# Optimizing an Antibody Fv against a BIG2 Domain-Containing Protein

The target is the BIG2 domain-containing protein from Actinomycetes.

Target sequence: MRSDTESASTITVTGPKDPIAKGDHVTLTATGDQIGGDNTAPFTIPVADPASHVWTSSDPKVASVDRSTGALTAHRPGTVTVSVTSGGVTGSAQVVVQ

Starting antibody Fv, heavy and light variable domains: VH: EVQLVQSGAEVKKPGASVKVSCKASGYTFTVGLMYWVRQAPGQGLEWIGEIAPSTLFANFNEKFKSRATLTVDTSTSTAYLELSSLRSEDTAVYYCARYSRNIYWGQGTLVTVSS VL: DIQMTQSPSSLSASVGDRVTITCKASQNVFNKVAWFQQKPGKAPKGLIRSTTTLLSGVPSRFSGSGSGTDFTLTISSLQPEDFATYYCQQVFDDPLTFGQGTKVEIK

Folding the sequences together gives this model.
Amino acid sequence: MRSDTESASTITVTGPKDPIAKGDHVTLTATGDQIGGDNTAPFTIPVADPASHVWTSSDPKVASVDRSTGALTAHRPGTVTVSVTSGGVTGSAQVVVQ
Amino acid sequence: EVQLVQSGAEVKKPGASVKVSCKASGYTFTVGLMYWVRQAPGQGLEWIGEIAPSTLFANFNEKFKSRATLTVDTSTSTAYLELSSLRSEDTAVYYCARYSRNIYWGQGTLVTVSS
Amino acid sequence: DIQMTQSPSSLSASVGDRVTITCKASQNVFNKVAWFQQKPGKAPKGLIRSTTTLLSGVPSRFSGSGSGTDFTLTISSLQPEDFATYYCQQVFDDPLTFGQGTKVEIK
């Protein structure tokens, strides 16, 4: 049985490695590392459950992100920080739109 | 084959609202942006705004921001432009357009505003 | 707002002519320019995106060039079906403005 007192210690956000273009659609993913207890395996933070995570964009005019799924659409050139918070832990990545 | 099919022509009085639909087919509706553009009779093209169907985030030309609403219905792959507080100068053909690796336009919807 | 100014406003040319239409942006838009063709009573048709990229189904006689503030659409050998109005559009910053149009007449 997994320990119920353990949660992700860090969240790693994976997004596009290269700049994307206006109109492009990508879905960011997040993985959380669990430290301590009996479960040492990494796990993926559920994308479809709003209670599990909240996605945000530092500037939705440049690139908007669906709050619950991490689906991102590029609107105009610029750089944004896309973040996800789950269980009080936040991870982020930069997305460049050219 | 990508298609954008718009609702029919509308005649409105000043002060009314109009809602133009744009039904998409032939691609994944939630990928990309849907633009709205208008063209007054004998005039050039004017960008109204855009909406991302996957995120529902919309950007507007400031000229229209207080009167325009962009929405989508993903279950029917349909985008909507609603323009309120119509004036005679809003008489135009209204187009939806999808910009991606290619660019596709709807056939246009004539909205006539007259007393 | 970024103003897009097209030259000329209209032109007359013969079938087979090389036609050049220019578009000048009031500030740097990098390569974020698209070109469109519109025939009377019809919706616009995309020709070029990102200044130089020819869209699918567009004849190879159409080409685009330029960068920054100065952009050009070229028709290398004008055909009867190219009789239309042409628009540039910057897609760099809101509002995404169009040029005023260039009417190409065959004569």

Every structure and every outcome described here was computed, not measured, so all statements about binding are predictions. Residues are numbered sequentially along each chain.

## 1. Heavy-chain T55→D + heavy-chain S100→T

The first variant combined T55→D in heavy-chain CDR-H2 with S100→T in CDR-H3. It was superior to the starting design by the computed score and became the baseline. Heavy-chain T55 had hydrogen-bonded to target S64 and packed against S64 and V65. D55 kept those contacts, reached target D66 and added a hydrogen bond to the backbone of V65. Position 100 had no steady target contact before or after. The extra polar contact at position 55 probably contributed, although the two mutations were not tested apart.

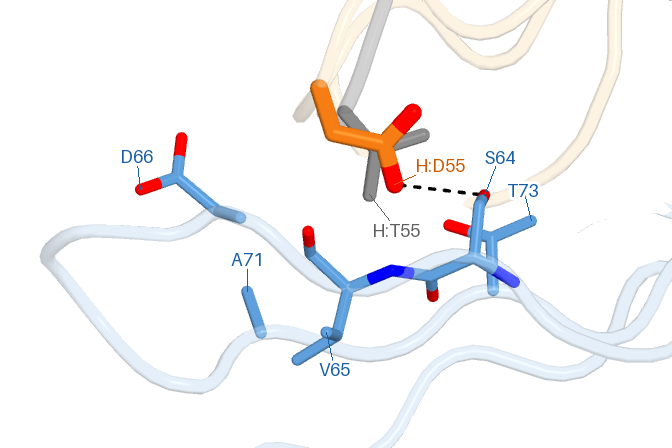
Heavy-chain T55→D, with the old side chain in gray, the new one in orange and target residues S64, V65, D66, A71 and T73 in blue. Throughout, dashed lines are the polar contacts of just the one model drawn; the text goes by what most predictions agree on, which may be fewer bonds.

## 2. Heavy-chain Y99→L + light-chain K32→L

This variant placed leucine at heavy-chain position 99 in CDR-H3 and at light-chain position 32 in CDR-L1. It was predicted to leave binding essentially unchanged, and the baseline stayed as it was. Heavy-chain Y99 had only grazed target G23, whereas L99 settled against K22. Meanwhile, heavy-chain Y35 lost its hydrogen bond to K22. Light-chain K32 had contacted P77 and Q98 and hydrogen-bonded to the backbone of Q98; L32 kept only P77. Gains and losses may have offset one another, since leucine can offer nonpolar contact but cannot replace lysine's hydrogen bond.

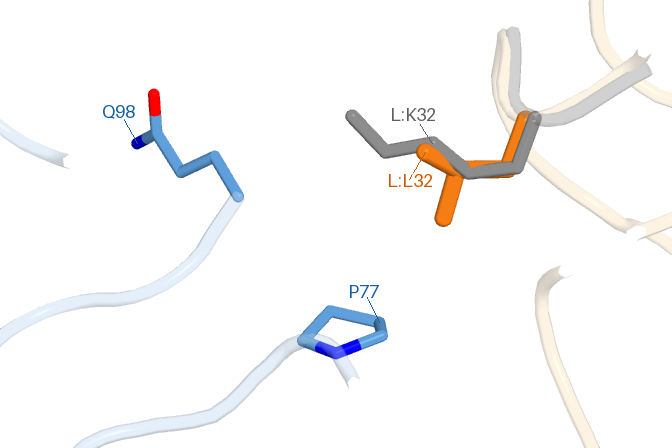
Light-chain K32→L beside target residues P77 and Q98.

## 3. Heavy-chain D55→Y + light-chain V91→F + light-chain F92→E

Here a tyrosine entered CDR-H2 at heavy-chain position 55, while CDR-L3 received V91→F and F92→E. The combination was predicted to destabilize the complex severely, and it was set aside. In the baseline, heavy-chain D55 bonded to S64 and the V65 backbone, light-chain V91 made marginal contact with K22 and P77, and light-chain F92 sat against P77. The variant's own binding arrangement could not be modelled reliably, so its new contacts are unknown. Tyrosine is much larger than aspartate and lacks its charge, which may have made it a poor substitute, but the other two mutations could equally be involved.

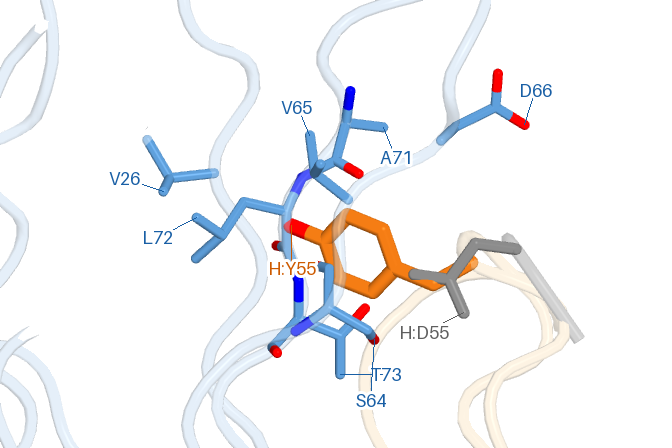
Heavy-chain D55→Y, laid onto the earlier design's pose, near target residues V26, S64, V65, D66, A71, L72 and T73.

## 4. Heavy-chain V31→L + light-chain K32→S

This variant lengthened a nonpolar side chain in CDR-H1 with V31→L and shortened a charged one in CDR-L1 with K32→S. By the score it was far inferior to the baseline, which was retained. Heavy-chain L31 still packed against target H25, as V31 had. Light-chain S32 merely brushed P77 and lost the hydrogen bond to the Q98 backbone. Light-chain D94 gained a salt bridge with K61. Serine is probably too short to replace lysine's contacts, yet that loss alone does not clearly account for so large a drop.

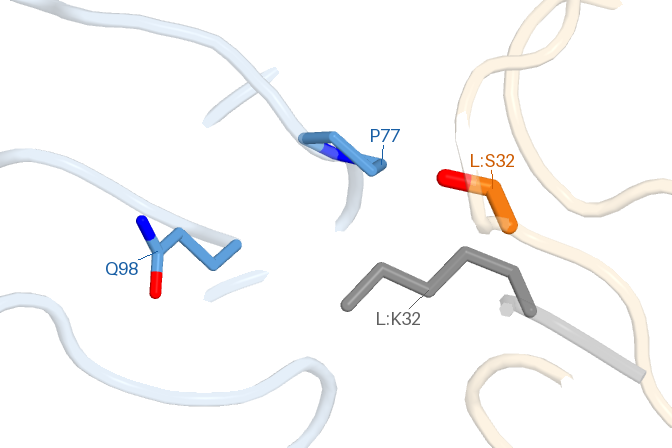
Light-chain K32→S beside target residues P77 and Q98.

## 5. Heavy-chain Y99→L + heavy-chain N102→D + light-chain F92→Q

Y99→L returned, now with N102→D in the same CDR-H3 loop and F92→Q in CDR-L3. The variant was predicted to stabilize the complex and became the new baseline. Heavy-chain L99 again packed against target K22, and heavy-chain Y35 again lost its hydrogen bond there. Position 102 had no steady target contact with either residue, and light-chain Q92 stayed against P77 as F92 had. Nonpolar contact from L99 with the aliphatic part of K22 may have helped, but the variant does not show which mutation brought the gain.

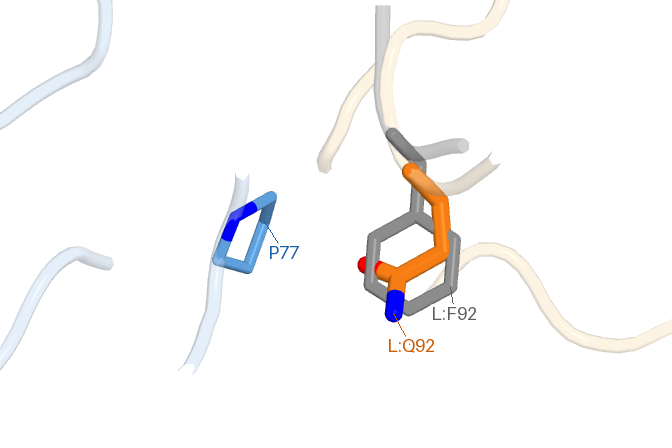
Light-chain F92→Q beside target residue P77.

## 6. Light-chain K32→L + light-chain D94→F

Two light-chain mutations were joined here: K32→L in CDR-L1 and D94→F in CDR-L3. The pair was predicted to diminish binding, so the baseline did not change. L32 remained against P77 but gave up the hydrogen bond to the Q98 backbone. D94 had formed a salt bridge with target R76; F94 instead packed against K61 and R76. A likely cost was the exchange of paired opposite charges for uncharged contact, along with the lost hydrogen bond.

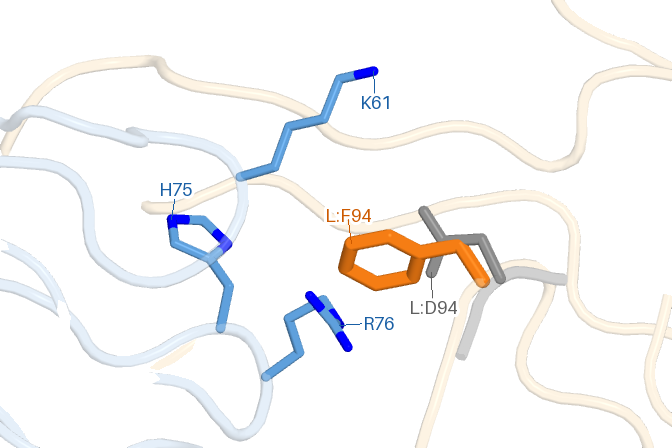
Light-chain D94→F near target residues K61, H75 and R76.

## 7. Light-chain K32→L + light-chain L96→I

K32→L was next paired with L96→I, a change of shape rather than polarity in CDR-L3. This variant was inferior by the score, and the baseline was kept. L32 now packed against Q98, without the earlier contact to P77 or the hydrogen bond to the Q98 backbone. At position 96, contact moved from target R76 to K22. The missing hydrogen bond may have mattered, but the contribution of L96→I remains unresolved.

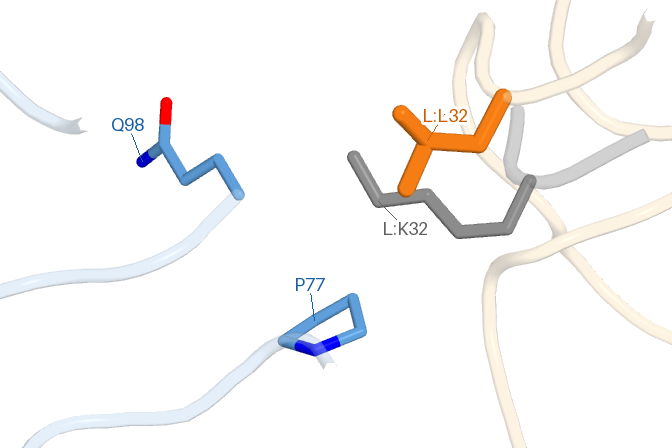
Light-chain K32→L beside target residues P77 and Q98.

## 8. Light-chain K32→L + light-chain V91→E + light-chain D94→F

This variant repeated K32→L and D94→F and added V91→E in CDR-L3. It was predicted to boost binding and replaced the baseline. Light-chain E91 packed against target K22, which V91 had only grazed, while F94 lay against H75 and R76. L32 retained slight contact with P77 and Q98. Elsewhere, heavy-chain L99 also reached G23, and light-chain R49 hydrogen-bonded to the backbone of K22.

The pair K32→L + D94→F had scored worse against the same baseline, so adding V91→E isolates its effect: in this setting, it turned a predicted loss into a gain. The likely reason is the attraction between glutamate's negative charge and K22's positive charge.

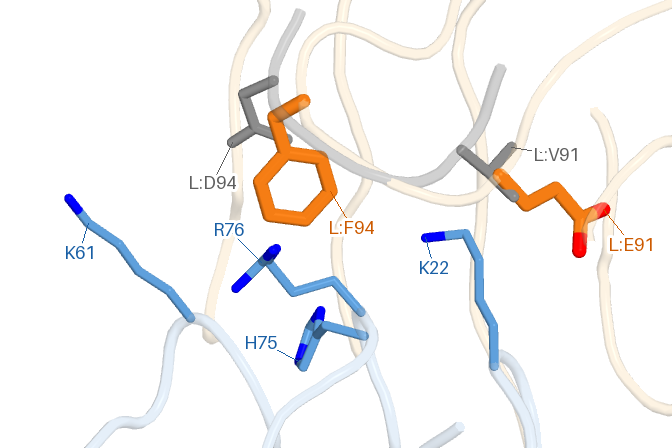
Light-chain D94→F and V91→E near target residues K22, K61, H75 and R76.

## 9. Heavy-chain Y35→L + heavy-chain N59→L + light-chain Q92→A

Three polar residues gave way to nonpolar ones in CDR-H1, CDR-H2 and CDR-L3. The score was about level with the baseline, which stayed in place. Heavy-chain Y35 had packed against K22, but L35 made no steady target contact. Heavy-chain L59 still packed against K61 and H75 but lost N59's hydrogen bonds to H75 and the K61 backbone. Light-chain A92 touched P77 as lightly as Q92 had.

Heavy-chain L99 lost G23, while heavy-chain F57 gained H75 and light-chain L32 packed more firmly against P77. These new nonpolar contacts may have compensated for the lost polar ones.

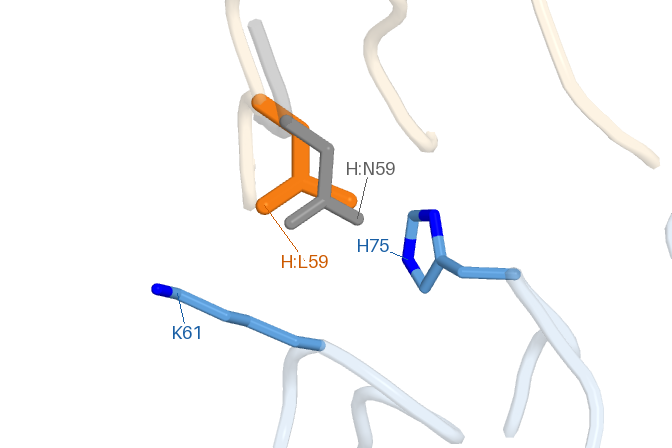
Heavy-chain N59→L near target residues K61 and H75.

## 10. Heavy-chain L33→P + heavy-chain T100→S + light-chain L32→I

This variant changed CDR-H1, CDR-H3 and CDR-L1 through L33→P, T100→S and L32→I, respectively. It was predicted to destabilize the complex strongly, leaving the baseline unchanged. Heavy-chain L33 had packed against K22, G23, T73 and H75; P33 kept only T73. Heavy-chain S100 made the same marginal contacts as T100, and light-chain I32 packed against P77.

Heavy-chain E50 also lost its salt bridge with K22, Y35 its contact there, and N59 its hydrogen bond to the K61 backbone. Light-chain E91 gained a salt bridge with K22, and heavy-chain F57 gained contact with H75. Proline's smaller nonpolar surface plausibly explains the reduced contact at position 33, though not necessarily the whole result.

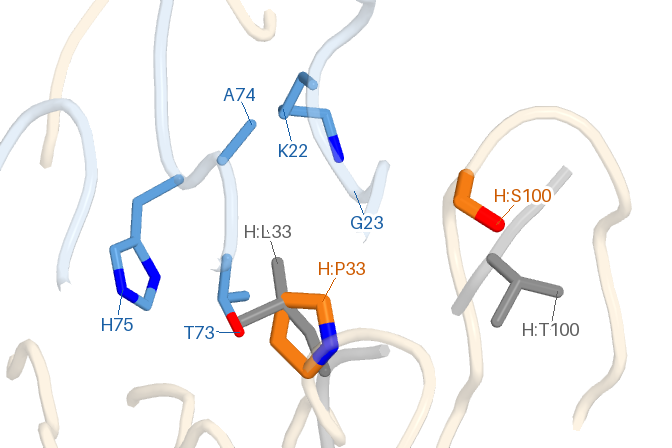
Heavy-chain L33→P and T100→S near target residues K22, G23, T73, A74 and H75.

## 11. Heavy-chain D55→E + heavy-chain N59→R

Both mutations fell in CDR-H2: D55→E kept the negative charge on a longer side chain, and N59→R introduced a positive one. The variant was far inferior by the score, and the baseline remained. It lacked a dependable modelled pose, so only the baseline contacts can guide interpretation. There, D55 bonded to S64 and the V65 backbone, while N59 bonded to H75 and the K61 backbone. Arginine near positively charged K61 would be expected to face repulsion, but the effect of D55→E cannot be separated.

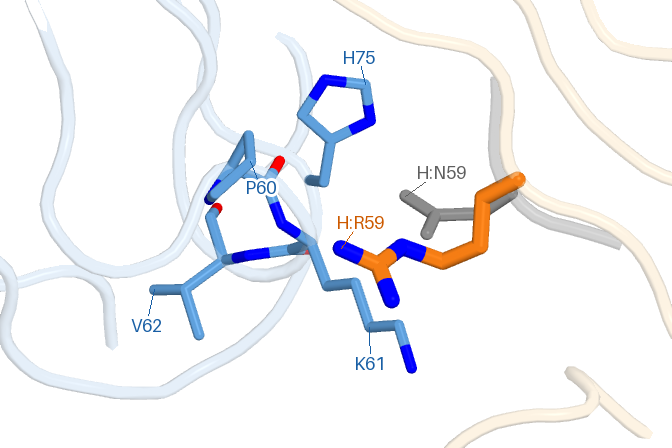
Heavy-chain N59→R, laid onto the earlier design's pose, near target residues P60, K61, V62 and H75.

## 12. Heavy-chain V31→L + heavy-chain G32→Y + light-chain E91→Y

Neighboring CDR-H1 positions changed through V31→L and G32→Y, and E91→Y altered CDR-L3. The combination was predicted to diminish binding greatly and was not carried forward. In the baseline, heavy-chain V31 packed against H25, G32 lightly touched G23, H25 and T73, and light-chain E91 contacted K22. How the variant would sit on the target remained uncertain. E91→Y removed a negative charge near K22, a plausible disadvantage, but the two heavy-chain mutations prevent a firm assignment.

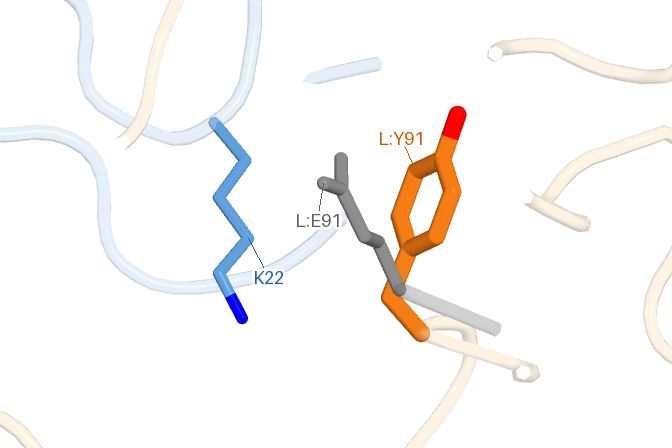
Light-chain E91→Y beside target residue K22.

## 13. Heavy-chain L99→E + light-chain E91→T + light-chain Q92→H

This variant added an acidic residue in CDR-H3 and removed one from CDR-L3, where Q92→H was also introduced. It was predicted to destabilize the complex, and the baseline held. Heavy-chain E99 still packed against K22 but lost G23. Light-chain T91 lost K22 and only skimmed P77, while H92 made slight contact with R76 and P77.

Light-chain L32 gained P77, but heavy-chain Y35 lost K22, and the hydrogen bonds from heavy-chain N59 to the K61 backbone and light-chain R49 to the K22 backbone disappeared. Moving the acid from one chain to the other apparently did not preserve the favorable surroundings of K22.

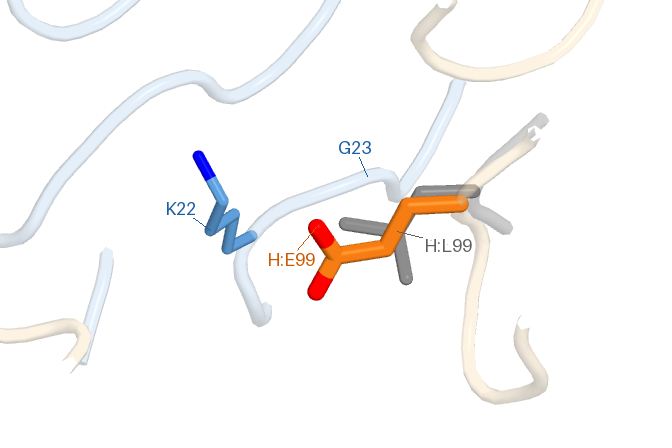
Heavy-chain L99→E near target residues K22 and G23.

## 14. Heavy-chain G32→Q + heavy-chain A52→T + heavy-chain T100→L

Each mutation in this heavy-chain variant enlarged a side chain, one in each CDR. The result was far inferior by the score, and the baseline was retained. Previously, G32 lightly touched G23, H25 and T73; A52 packed against T73; and T100 grazed K22 and G23. No reliable arrangement emerged for the variant. Added bulk at these close positions may have been hard to accommodate, but the contacts cannot show which mutation was responsible.

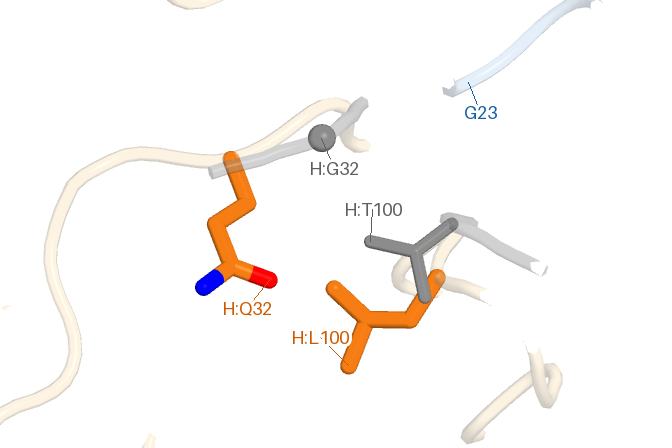
Heavy-chain T100→L and G32→Q, laid onto the earlier design's pose, near target residue G23.

## 15. Heavy-chain S54→N + light-chain E91→V

S54→N enlarged a polar residue in CDR-H2, and E91→V restored the starting residue in CDR-L3. Together they were predicted to diminish binding by a wide margin, so the baseline stood. Heavy-chain S54 had hydrogen-bonded to T73; N54 instead packed against H25 and A71 and hydrogen-bonded to the A71 backbone. Light-chain V91 only grazed K22 and P77.

The backbone of heavy-chain T30 gained a hydrogen bond to H25, and light-chain L32 gained P77. However, heavy-chain N59 lost its contact with K61, and L99 lost G23. Loss of the negative charge near K22 probably contributed, while the share due to S54→N is unknown.

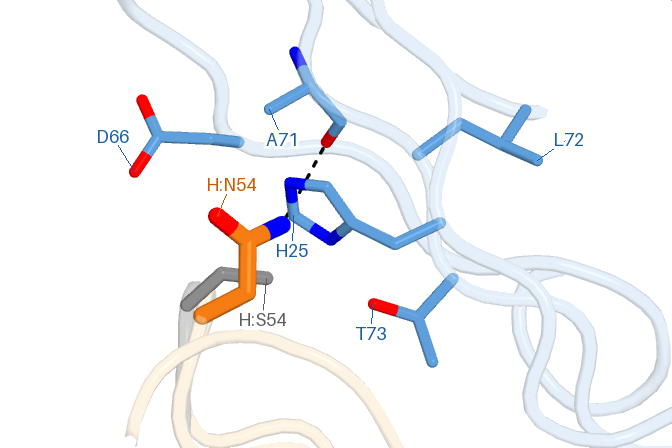
Heavy-chain S54→N near target residues H25, D66, A71, L72 and T73.

## 16. Heavy-chain G32→N + heavy-chain D55→N

Asparagine replaced glycine in CDR-H1 and aspartate in CDR-H2. The variant was predicted to destabilize the complex markedly, and the baseline did not move. The baseline's D55 bonded to S64 and the V65 backbone, whereas G32 made only slight contacts. The model offered no trustworthy view of either replacement. D55→N removes a charge with little change in size, so the charge may matter, but G32→N also added bulk in CDR-H1.

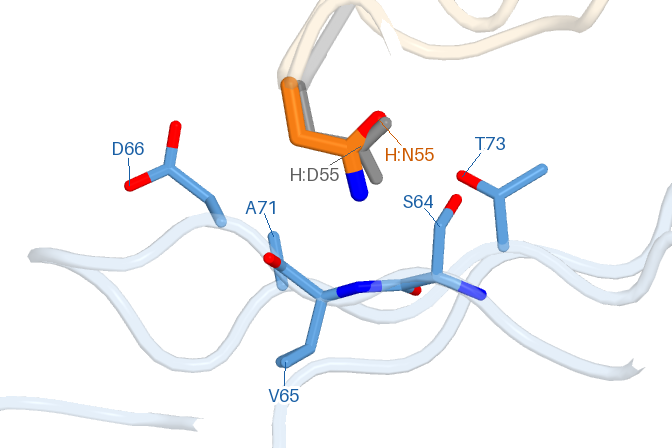
Heavy-chain D55→N, laid onto the earlier design's pose, near target residues S64, V65, D66, A71 and T73.

## 17. Heavy-chain D55→T + light-chain E91→V

This variant restored the starting residues at both positions, one in CDR-H2 and one in CDR-L3. It proved far inferior by the score, and the baseline was left intact. D55 had supplied hydrogen bonds to S64 and the V65 backbone, and E91 had contacted K22. Because the variant's pose was uncertain, the fate of those contacts is unclear. Both mutations removed a negative charge, a plausible shared disadvantage, but their individual effects cannot be divided.

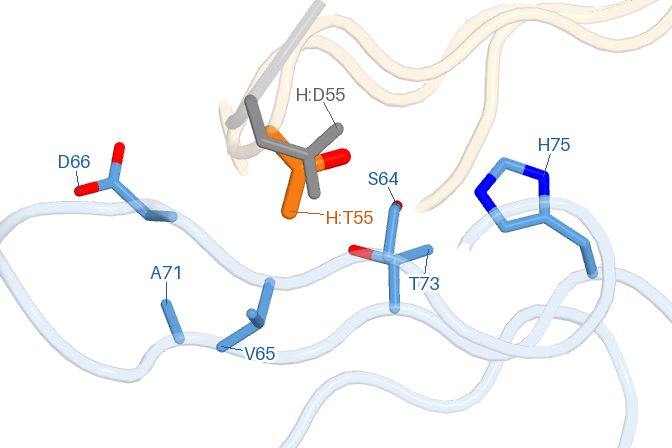
Heavy-chain D55→T, laid onto the earlier design's pose, near target residues S64, V65, D66, A71, T73 and H75.

## 18. Heavy-chain S54→R + heavy-chain L99→V + heavy-chain R101→Y

The changes here were S54→R in CDR-H2 and L99→V with R101→Y in CDR-H3. The variant was predicted to weaken binding drastically, and the baseline was kept. S54 had hydrogen-bonded to T73, L99 had packed against K22 and G23, and R101 had lightly touched D24. The variant could not be placed with confidence. Arginine is far larger than serine, and valine offers less nonpolar surface than leucine; either change could have hurt, as could the loss of R101's positive charge near D24.

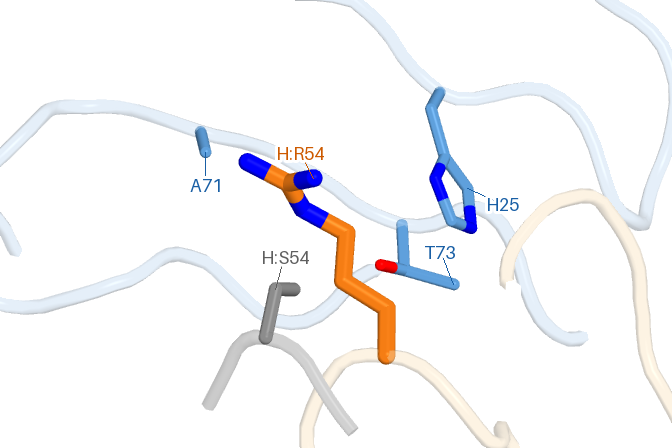
Heavy-chain S54→R near target residues H25, A71 and T73.

## The final design

The overall best was the variant from section 8, predicted to be far superior to the starting design. It carries heavy-chain T55→D, Y99→L, S100→T and N102→D, with light-chain K32→L, V91→E, F92→Q and D94→F.

Final sequence: VH: EVQLVQSGAEVKKPGASVKVSCKASGYTFTVGLMYWVRQAPGQGLEWIGEIAPSDLFANFNEKFKSRATLTVDTSTSTAYLELSSLRSEDTAVYYCARLTRDIYWGQGTLVTVSS VL: DIQMTQSPSSLSASVGDRVTITCKASQNVFNLVAWFQQKPGKAPKGLIRSTTTLLSGVPSRFSGSGSGTDFTLTISSLQPEDFATYYCQQEQDFPLTFGQGTKVEIK

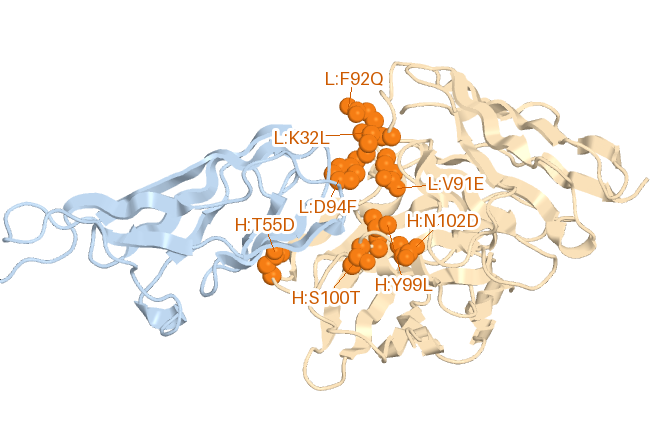
The whole final complex, with the target in pale blue, the binder in pale orange and the side chains that differ from the start as orange spheres.

## What this target wants from a binder

The predictions favor a binder that surrounds target K22 with negative charge and nonpolar surface. Heavy-chain E50 forms a salt bridge with K22, while heavy-chain L33 and L99 pack against it. Light-chain E91 has the clearest support, because one comparison isolated its benefit. Replacing it with tyrosine, threonine or valine always accompanied a worse score, though never alone.

At heavy-chain position 55, the predictions favor aspartate beside S64 and V65. Tyrosine, glutamate, asparagine and threonine all appeared in much worse variants. Glutamate's poor showing suggests that charge alone is not enough and that length may matter too, but every test included another mutation.

Small residues appear preferable at heavy-chain positions 32, 52 and 54, and leucine at heavy-chain position 33, with the same caution about combined mutations. Heavy-chain position 59 seems to tolerate leucine, while arginine near K61 is best avoided. Light-chain position 92 looks permissive toward glutamine and alanine. Light-chain L32 and F94 belong to the best design, but their value appears to depend on their partners. Light-chain D93, which was never varied, is worth keeping for its predicted salt bridge with R76.